Side-chain replacements in a minibinder against a Collinsella sigma factor

The target was a sigma-70 family RNA polymerase sigma factor from Collinsella, or possibly one domain of it, with the sequence: MVPILRRGEISPTLAQFRLYWFVALDMERQKTRRKIDLMRPEGDPRRERALYCMGRQEEVLDRAYADMREMAPTVGERAVEVITAHYLEGEDWHDLSARIGIAYDKCKKIAYRAFREYDAAT

The starting design was a minibinder of 64 residues: MSEKERKEELRRRIKRLAKLLIRGEIPDPREGILELYELISELMSPEEAMIYAGIVVTKIGDAN

Predicted complex (target, then binder):
Amino acid sequence: MVPILRRGEISPTLAQFRLYWFVALDMERQKTRRKIDLMRPEGDPRRERALYCMGRQEEVLDRAYADMREMAPTVGERAVEVITAHYLEGEDWHDLSARIGIAYDKCKKIAYRAFREYDAAT
Amino acid sequence: MSEKERKEELRRRIKRLAKLLIRGEIPDPREGILELYELISELMSPEEAMIYAGIVVTKIGDAN
């Protein structure tokens, strides 16, 4: 085990989805820059870095959607909708709350409860 | 360089990067987290690397 990193401090499922959330937000933030970099000539270091980083982030998010499919029978459709929208697709909690008509604090509780439920089932 | 020495160097890089991220000393923490995930993946399964990188995200102080 890496000495500074300890698994027992938080829910493993929550930790994974926080990484997914970071990646989803970074992909959106980099979208315009990556479009420009991908137009550069083959062999340009900036193009190659954009291809590499984009590919790695896509792999992480593919796993994230696969994890959602595995979780769905345990956590239910509402939790899947909330977690997918916020953690995988980057929707702000306030926008999500307004869109689905569920109180802001309850949206977060739905997600955290689902992560605990999945941790308990696995 | 021996495999043991390479892994020790990887562990040192991971520890240093994680500390800098937690202290807020990395200018682009999202790129830093992706790099951290990549480095840990060289020592552990991708599933374990995702969990440990997510622990660092949590320690950066974001309550999502």

All structures and binding outcomes described here were computed predictions rather than measurements.

With the replacement I51L in its third helix, the binder was predicted to form a complex less readily. Leucine kept the size and hydrophobicity of isoleucine but moved its branch point. Neither the starting design nor the variant could be placed reliably on the target, so no contact explained the difference.

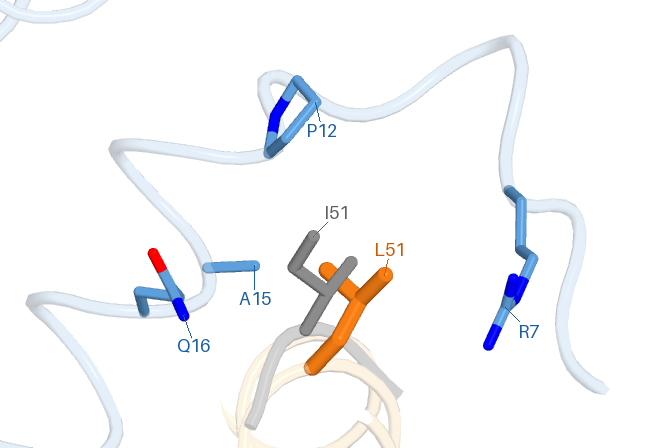
The I51L site near target residues R7, P12, A15 and Q16, with the old side chain in gray, the new one in orange and the target's residues in blue. Dashes in these pictures mark polar contacts in a single prediction; the text follows the consensus of the predictions, so the two can differ.

The predicted effect of Y52L, at the next position along that helix, was negative. The replacement removed an aromatic ring and its hydroxyl group, but the binding mode remained uncertain and the loss could not be traced to a particular interaction.

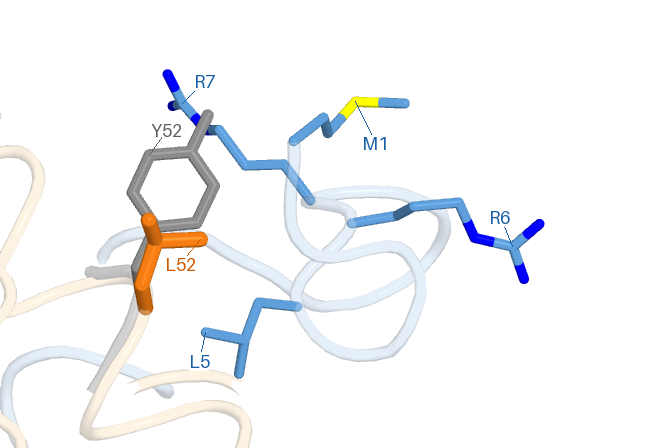
Y52L in the binder, with target residues M1, L5, R6 and R7.

Grafting E48F onto the starting design loosened its modelled grip on the target. Exchanging a third-helix carboxylate for a hydrophobic ring produced no dependable complex from which to read a cause.

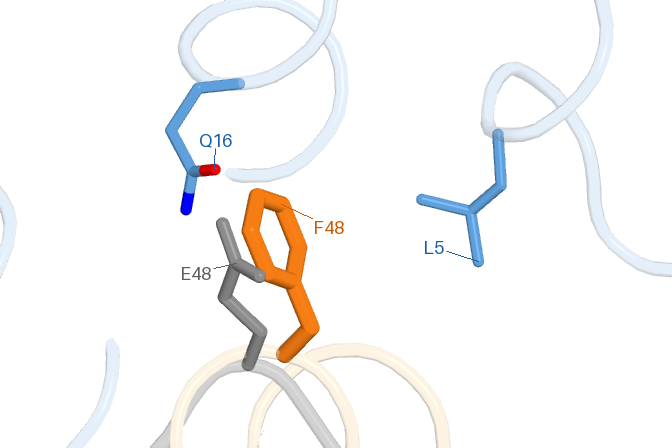
E48F beside target residues L5 and Q16, with the old binder laid onto the new pose.

When the binder's C-terminal loop residue underwent N64Y, the complex was expected to form less readily. This variant, with a phenol in place of a small amide, also lacked a well-defined position on the target. The starting sequence remained the working design.

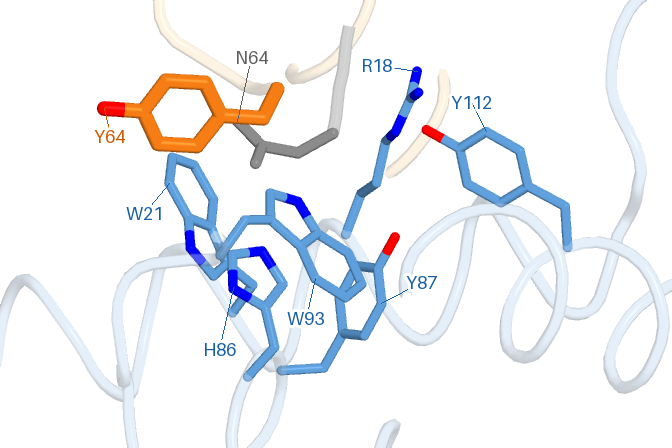
N64Y among target residues R18, W21, H86, Y87, W93 and Y112.

The computed effect of E38F, in the second helix, was strongly positive. The binder now adopted a credible pose, in which F38 lay against Y52, C53 and R56 of the target. A phenyl ring can cover aromatic, sulfur-containing and arginine side chains without the cost of burying a charge, which probably helped to anchor the helix. E38F was carried forward into the working design.

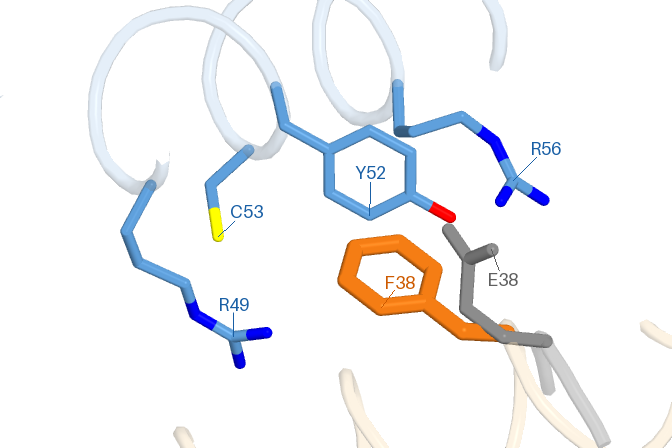
E38F with target residues R49, Y52, C53 and R56.

Introducing R11K into the first helix left the predicted grip essentially unchanged. Neither arginine nor lysine made a persistent contact with the target, and the positive charge was conserved. The replacement was not retained.

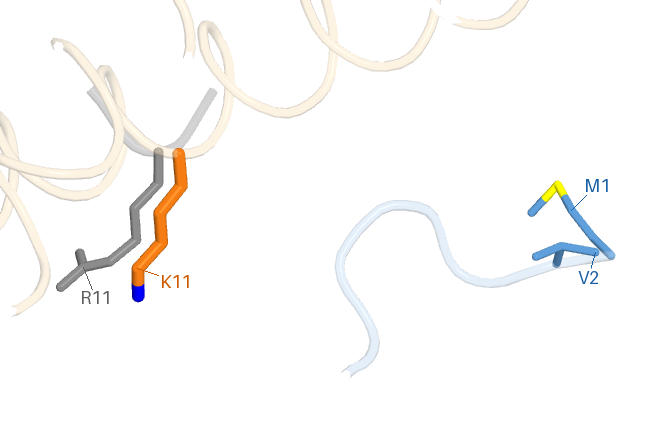
R11K and target residues M1 and V2.

With L34E in the second helix, the complex was predicted to form far less readily. The binder's L34 had rested against target Q57, whereas the glutamate variant could no longer be positioned with confidence. This site lay about one turn from the binder's F38, and a carboxylate plausibly disrupted a nonpolar face shared by the two residues.

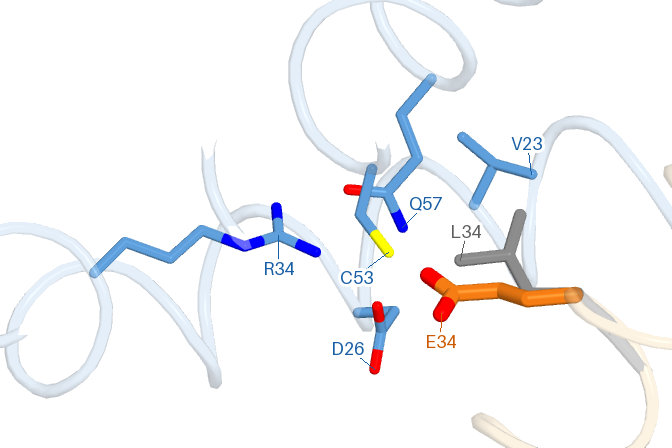
The L34E variant laid onto the earlier design's pose, with target residues V23, D26, R34, C53 and Q57.

L43F, further along the second helix, had a negative effect on modelled binding. Neither side chain engaged the target steadily, but the binder's R30 lost its contact with target L25. The larger ring may have acted indirectly by altering how the binder's helices fitted together, and leucine was kept.

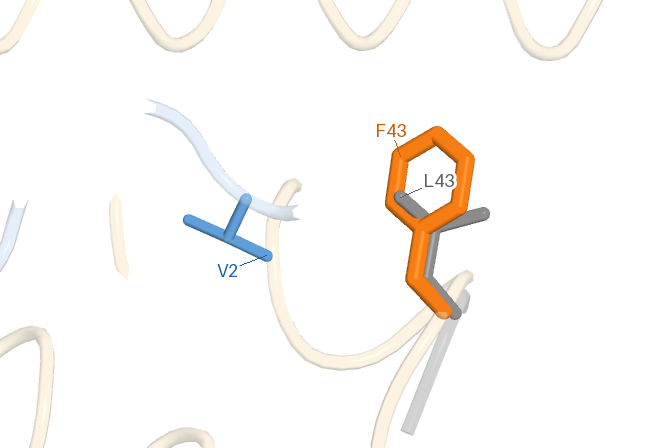
L43F and target residue V2.

Placing G54W in the third helix greatly loosened the working design's predicted hold. Glycine had only grazed A15 and L19 of the target, and with tryptophan no reliable pose remained. The helix probably approached the target too closely here to accommodate an indole ring.

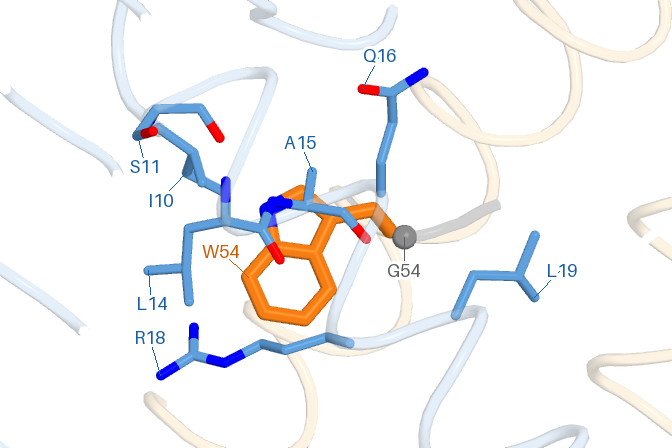
The G54W variant laid onto the earlier design's pose, with target residues including I10, A15, R18 and L19.

After the replacement E48V, the binder was expected to associate far less readily. E48 had made only glancing contact with target R7, yet the variant lost its defined binding mode. Since phenylalanine had also fared worse here, the glutamate may have offered useful polarity or long-range attraction to the arginine, although so marginal a contact did not explain the size of the loss.

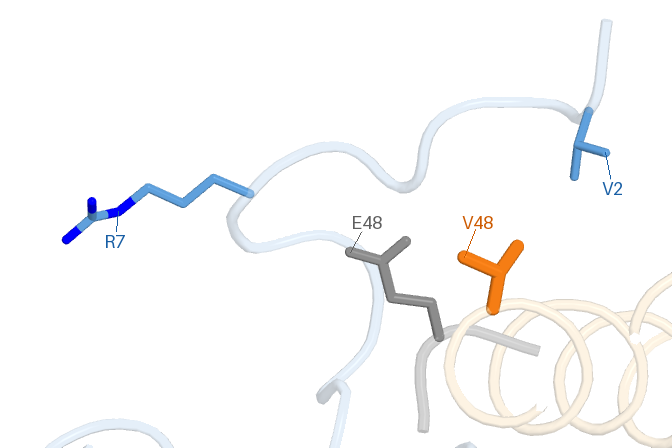
E48V with target residues V2 and R7.

The predicted effect of G54D was strongly negative. The glycine's light contact with target A15 and L19 again gave way to an uncertain pose. Aspartate would have brought a charge to a nonpolar surface, but the losses with two such different side chains suggested lack of space as the common cause. The working design still carried E38F alone.

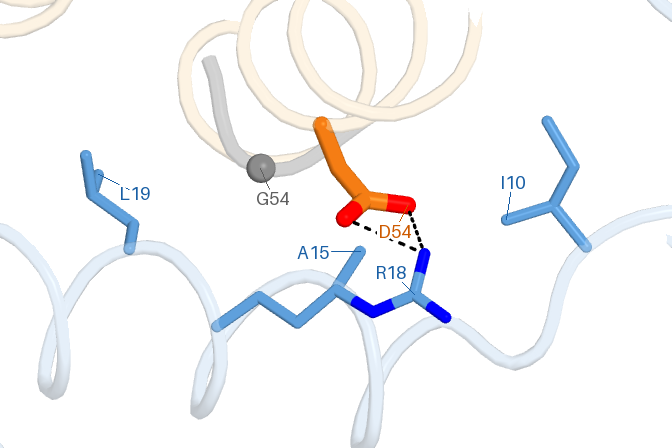
G54D with target residues I10, A15, R18 and L19.

Grafting M50A onto the working design greatly improved its modelled grip. The third-helix methionine had reached target L19, Y20, V60 and R63, of which alanine retained only L19. Elsewhere, the binder's K15, I22 and L34 gained contacts with target V2, I4 and F22, respectively, while its R30 parted from target L25 and its V57 from target R18 and F22. The long methionine may have propped the surfaces apart despite touching more residues, so that a methyl group allowed a better overall fit. M50A joined E38F in the working design.

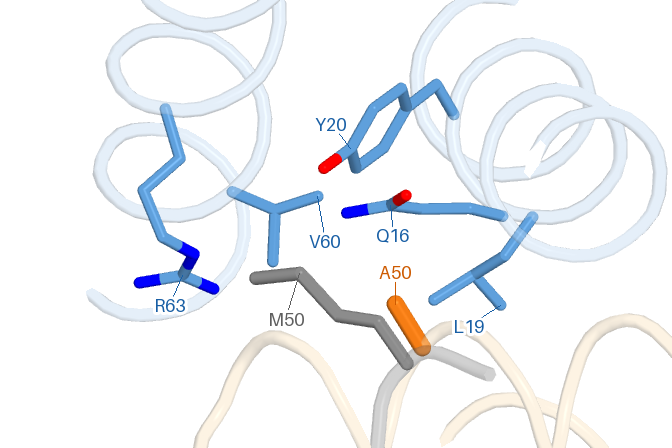
M50A with target residues Q16, L19, Y20, V60 and R63.

With E47R, early in the third helix, the complex was predicted to form more readily. Glutamate had scarcely reached target Q16, whereas arginine lay along that residue and formed hydrogen bonds to both it and target T13. The greater length of arginine and its hydrogen-bond donors appeared to suit this polar patch. The binder's R30, L34 and F38 also gained contacts with target D26, R56 and E59, respectively, while those just acquired with target V2, I4 and F22 disappeared. E47R was carried forward.

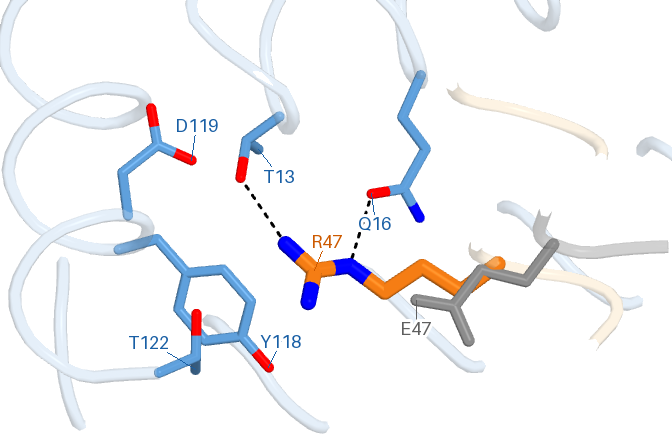
E47R with target residues T13, Q16, Y118, D119 and T122.

The effect of A53Y on computed binding was strongly negative. The binder's alanine had sat against target L19, and the tyrosine variant had no trustworthy placement. Together with the results at binder positions 50 and 54, this suggested that the third helix had room only for small residues where it crossed target L19.

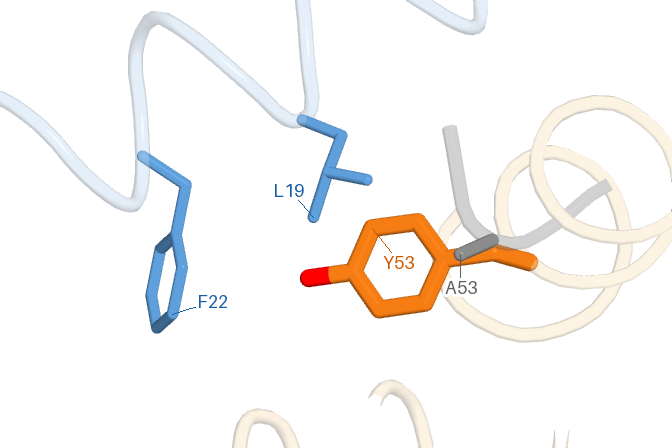
A53Y with target residues L19 and F22.

Introducing L34K into the second helix loosened the predicted grip. Leucine had lain against target R56 and Q57, whereas lysine met target F22 and D26, forming a salt bridge with the latter but approaching the like charge of target R34. The binder's F38, A50 and I51 gained contacts with target Y52, L19 and Q16, respectively, while its R30 parted from target D26 and its F38 from target E59 and V60. Since glutamate had also been unfavorable, the site appeared to prefer a nonpolar side chain to either charge, and leucine was kept.

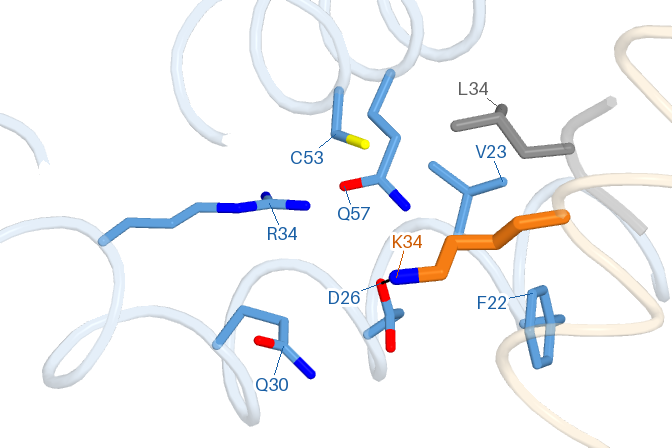
L34K with target residues including F22, D26, R34 and Q57.

With V57W in the third helix, the complex was expected to form less readily. Both valine and tryptophan contacted target F22. In the variant, the binder's R47 gained a hydrogen bond to target T122, and its I51 and Y52 met target Q16 and V2, but its R30, L34 and F38 lost their respective contacts with target D26, R56 and E59. The indole may have shifted the binder at the expense of its second helix, and valine was retained.

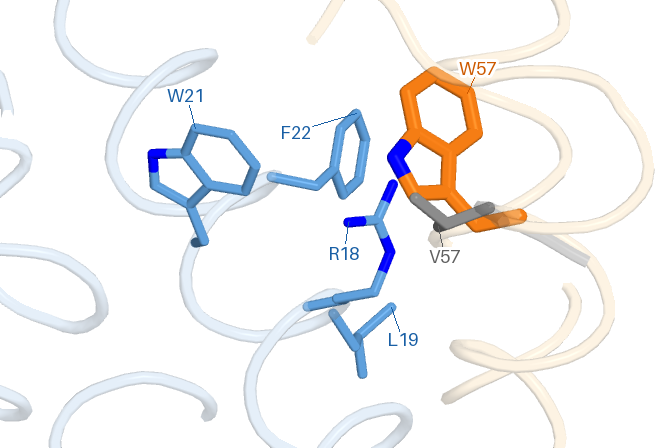
V57W with target residues R18, L19, W21 and F22.

The modelled effect of Y52F was approximately neutral. Phenylalanine preserved the tyrosine's contact with target L5 and added one with target V2, while the binder's I55 reached target I10. The hydroxyl group therefore seemed dispensable, whereas the earlier loss with leucine tentatively pointed to a role for the ring. The working design kept tyrosine.

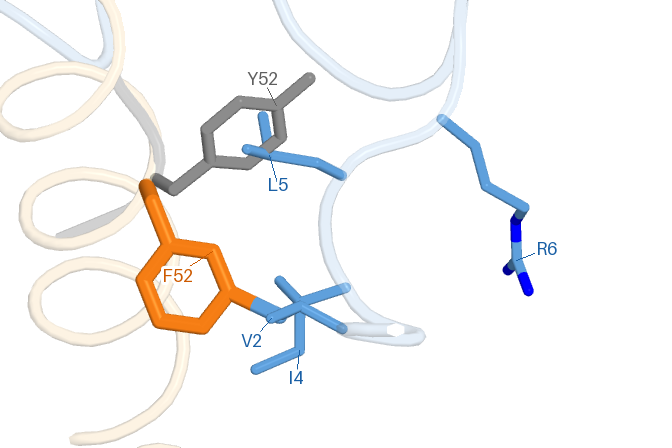
Y52F in the binder, with target residues V2, I4, L5 and R6.

Grafting P46Y onto the start of the third helix left the predicted grip about the same. Both residues rested against target R63, and tyrosine added a hydrogen bond to it. The binder's K59 also gained a hydrogen bond to the backbone of target I4, but the backbone of its N64 lost those to target Y87 and Y112. These gains and losses may have cancelled, and the replacement was not carried forward.

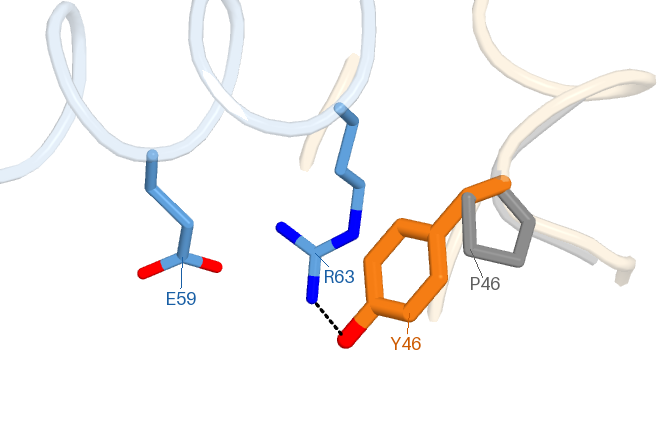
P46Y with target residues E59 and R63.

The best design overall combined E38F, E47R and M50A. It had a confidently modelled interface and was predicted to bind far better than the starting design. Its sequence was: MSEKERKEELRRRIKRLAKLLIRGEIPDPREGILELYFLISELMSPREAAIYAGIVVTKIGDAN

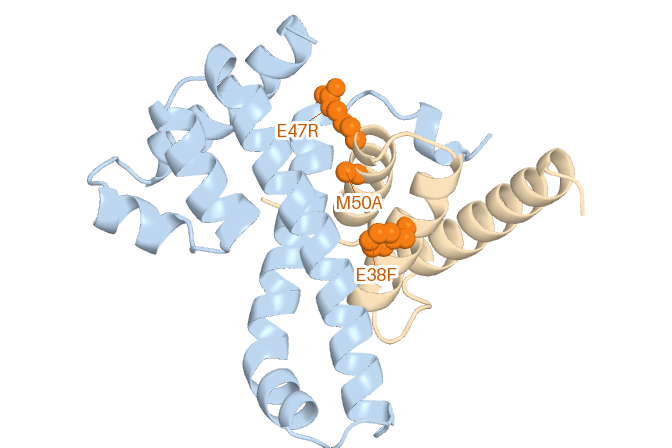
The whole final complex, with the target in pale blue, the binder in pale orange and the side chains introduced by E38F, E47R and M50A as orange spheres.

Taken together, the predictions favored a binder that engaged this target mainly through its second and third helices. On the second, they favored an aromatic ring at position 38, finally lying against target R56, E59 and V60, and a nonpolar residue at 34, against target R56 and Q57. On the third, they favored a long hydrogen-bond donor at 47 for target T13 and Q16, small residues at 50, 53 and 54 around target L19, a compact hydrophobic residue at 57 against target F22 and, less certainly, an aromatic ring at 52 beside target L5. The final model also contained salt bridges from the binder's R30 and E31 to target D26 and R49, respectively, and contacts from its Y37 to target L19 and V60, although no variant tested these positions. The features to avoid, according to the predictions, were a charge of either sign at binder position 34, glutamate at 38 or 47, hydrophobic replacements for the glutamate at 48, aromatic bulk at 43, 57 or 64, and above all larger side chains where the third helix crossed target L19.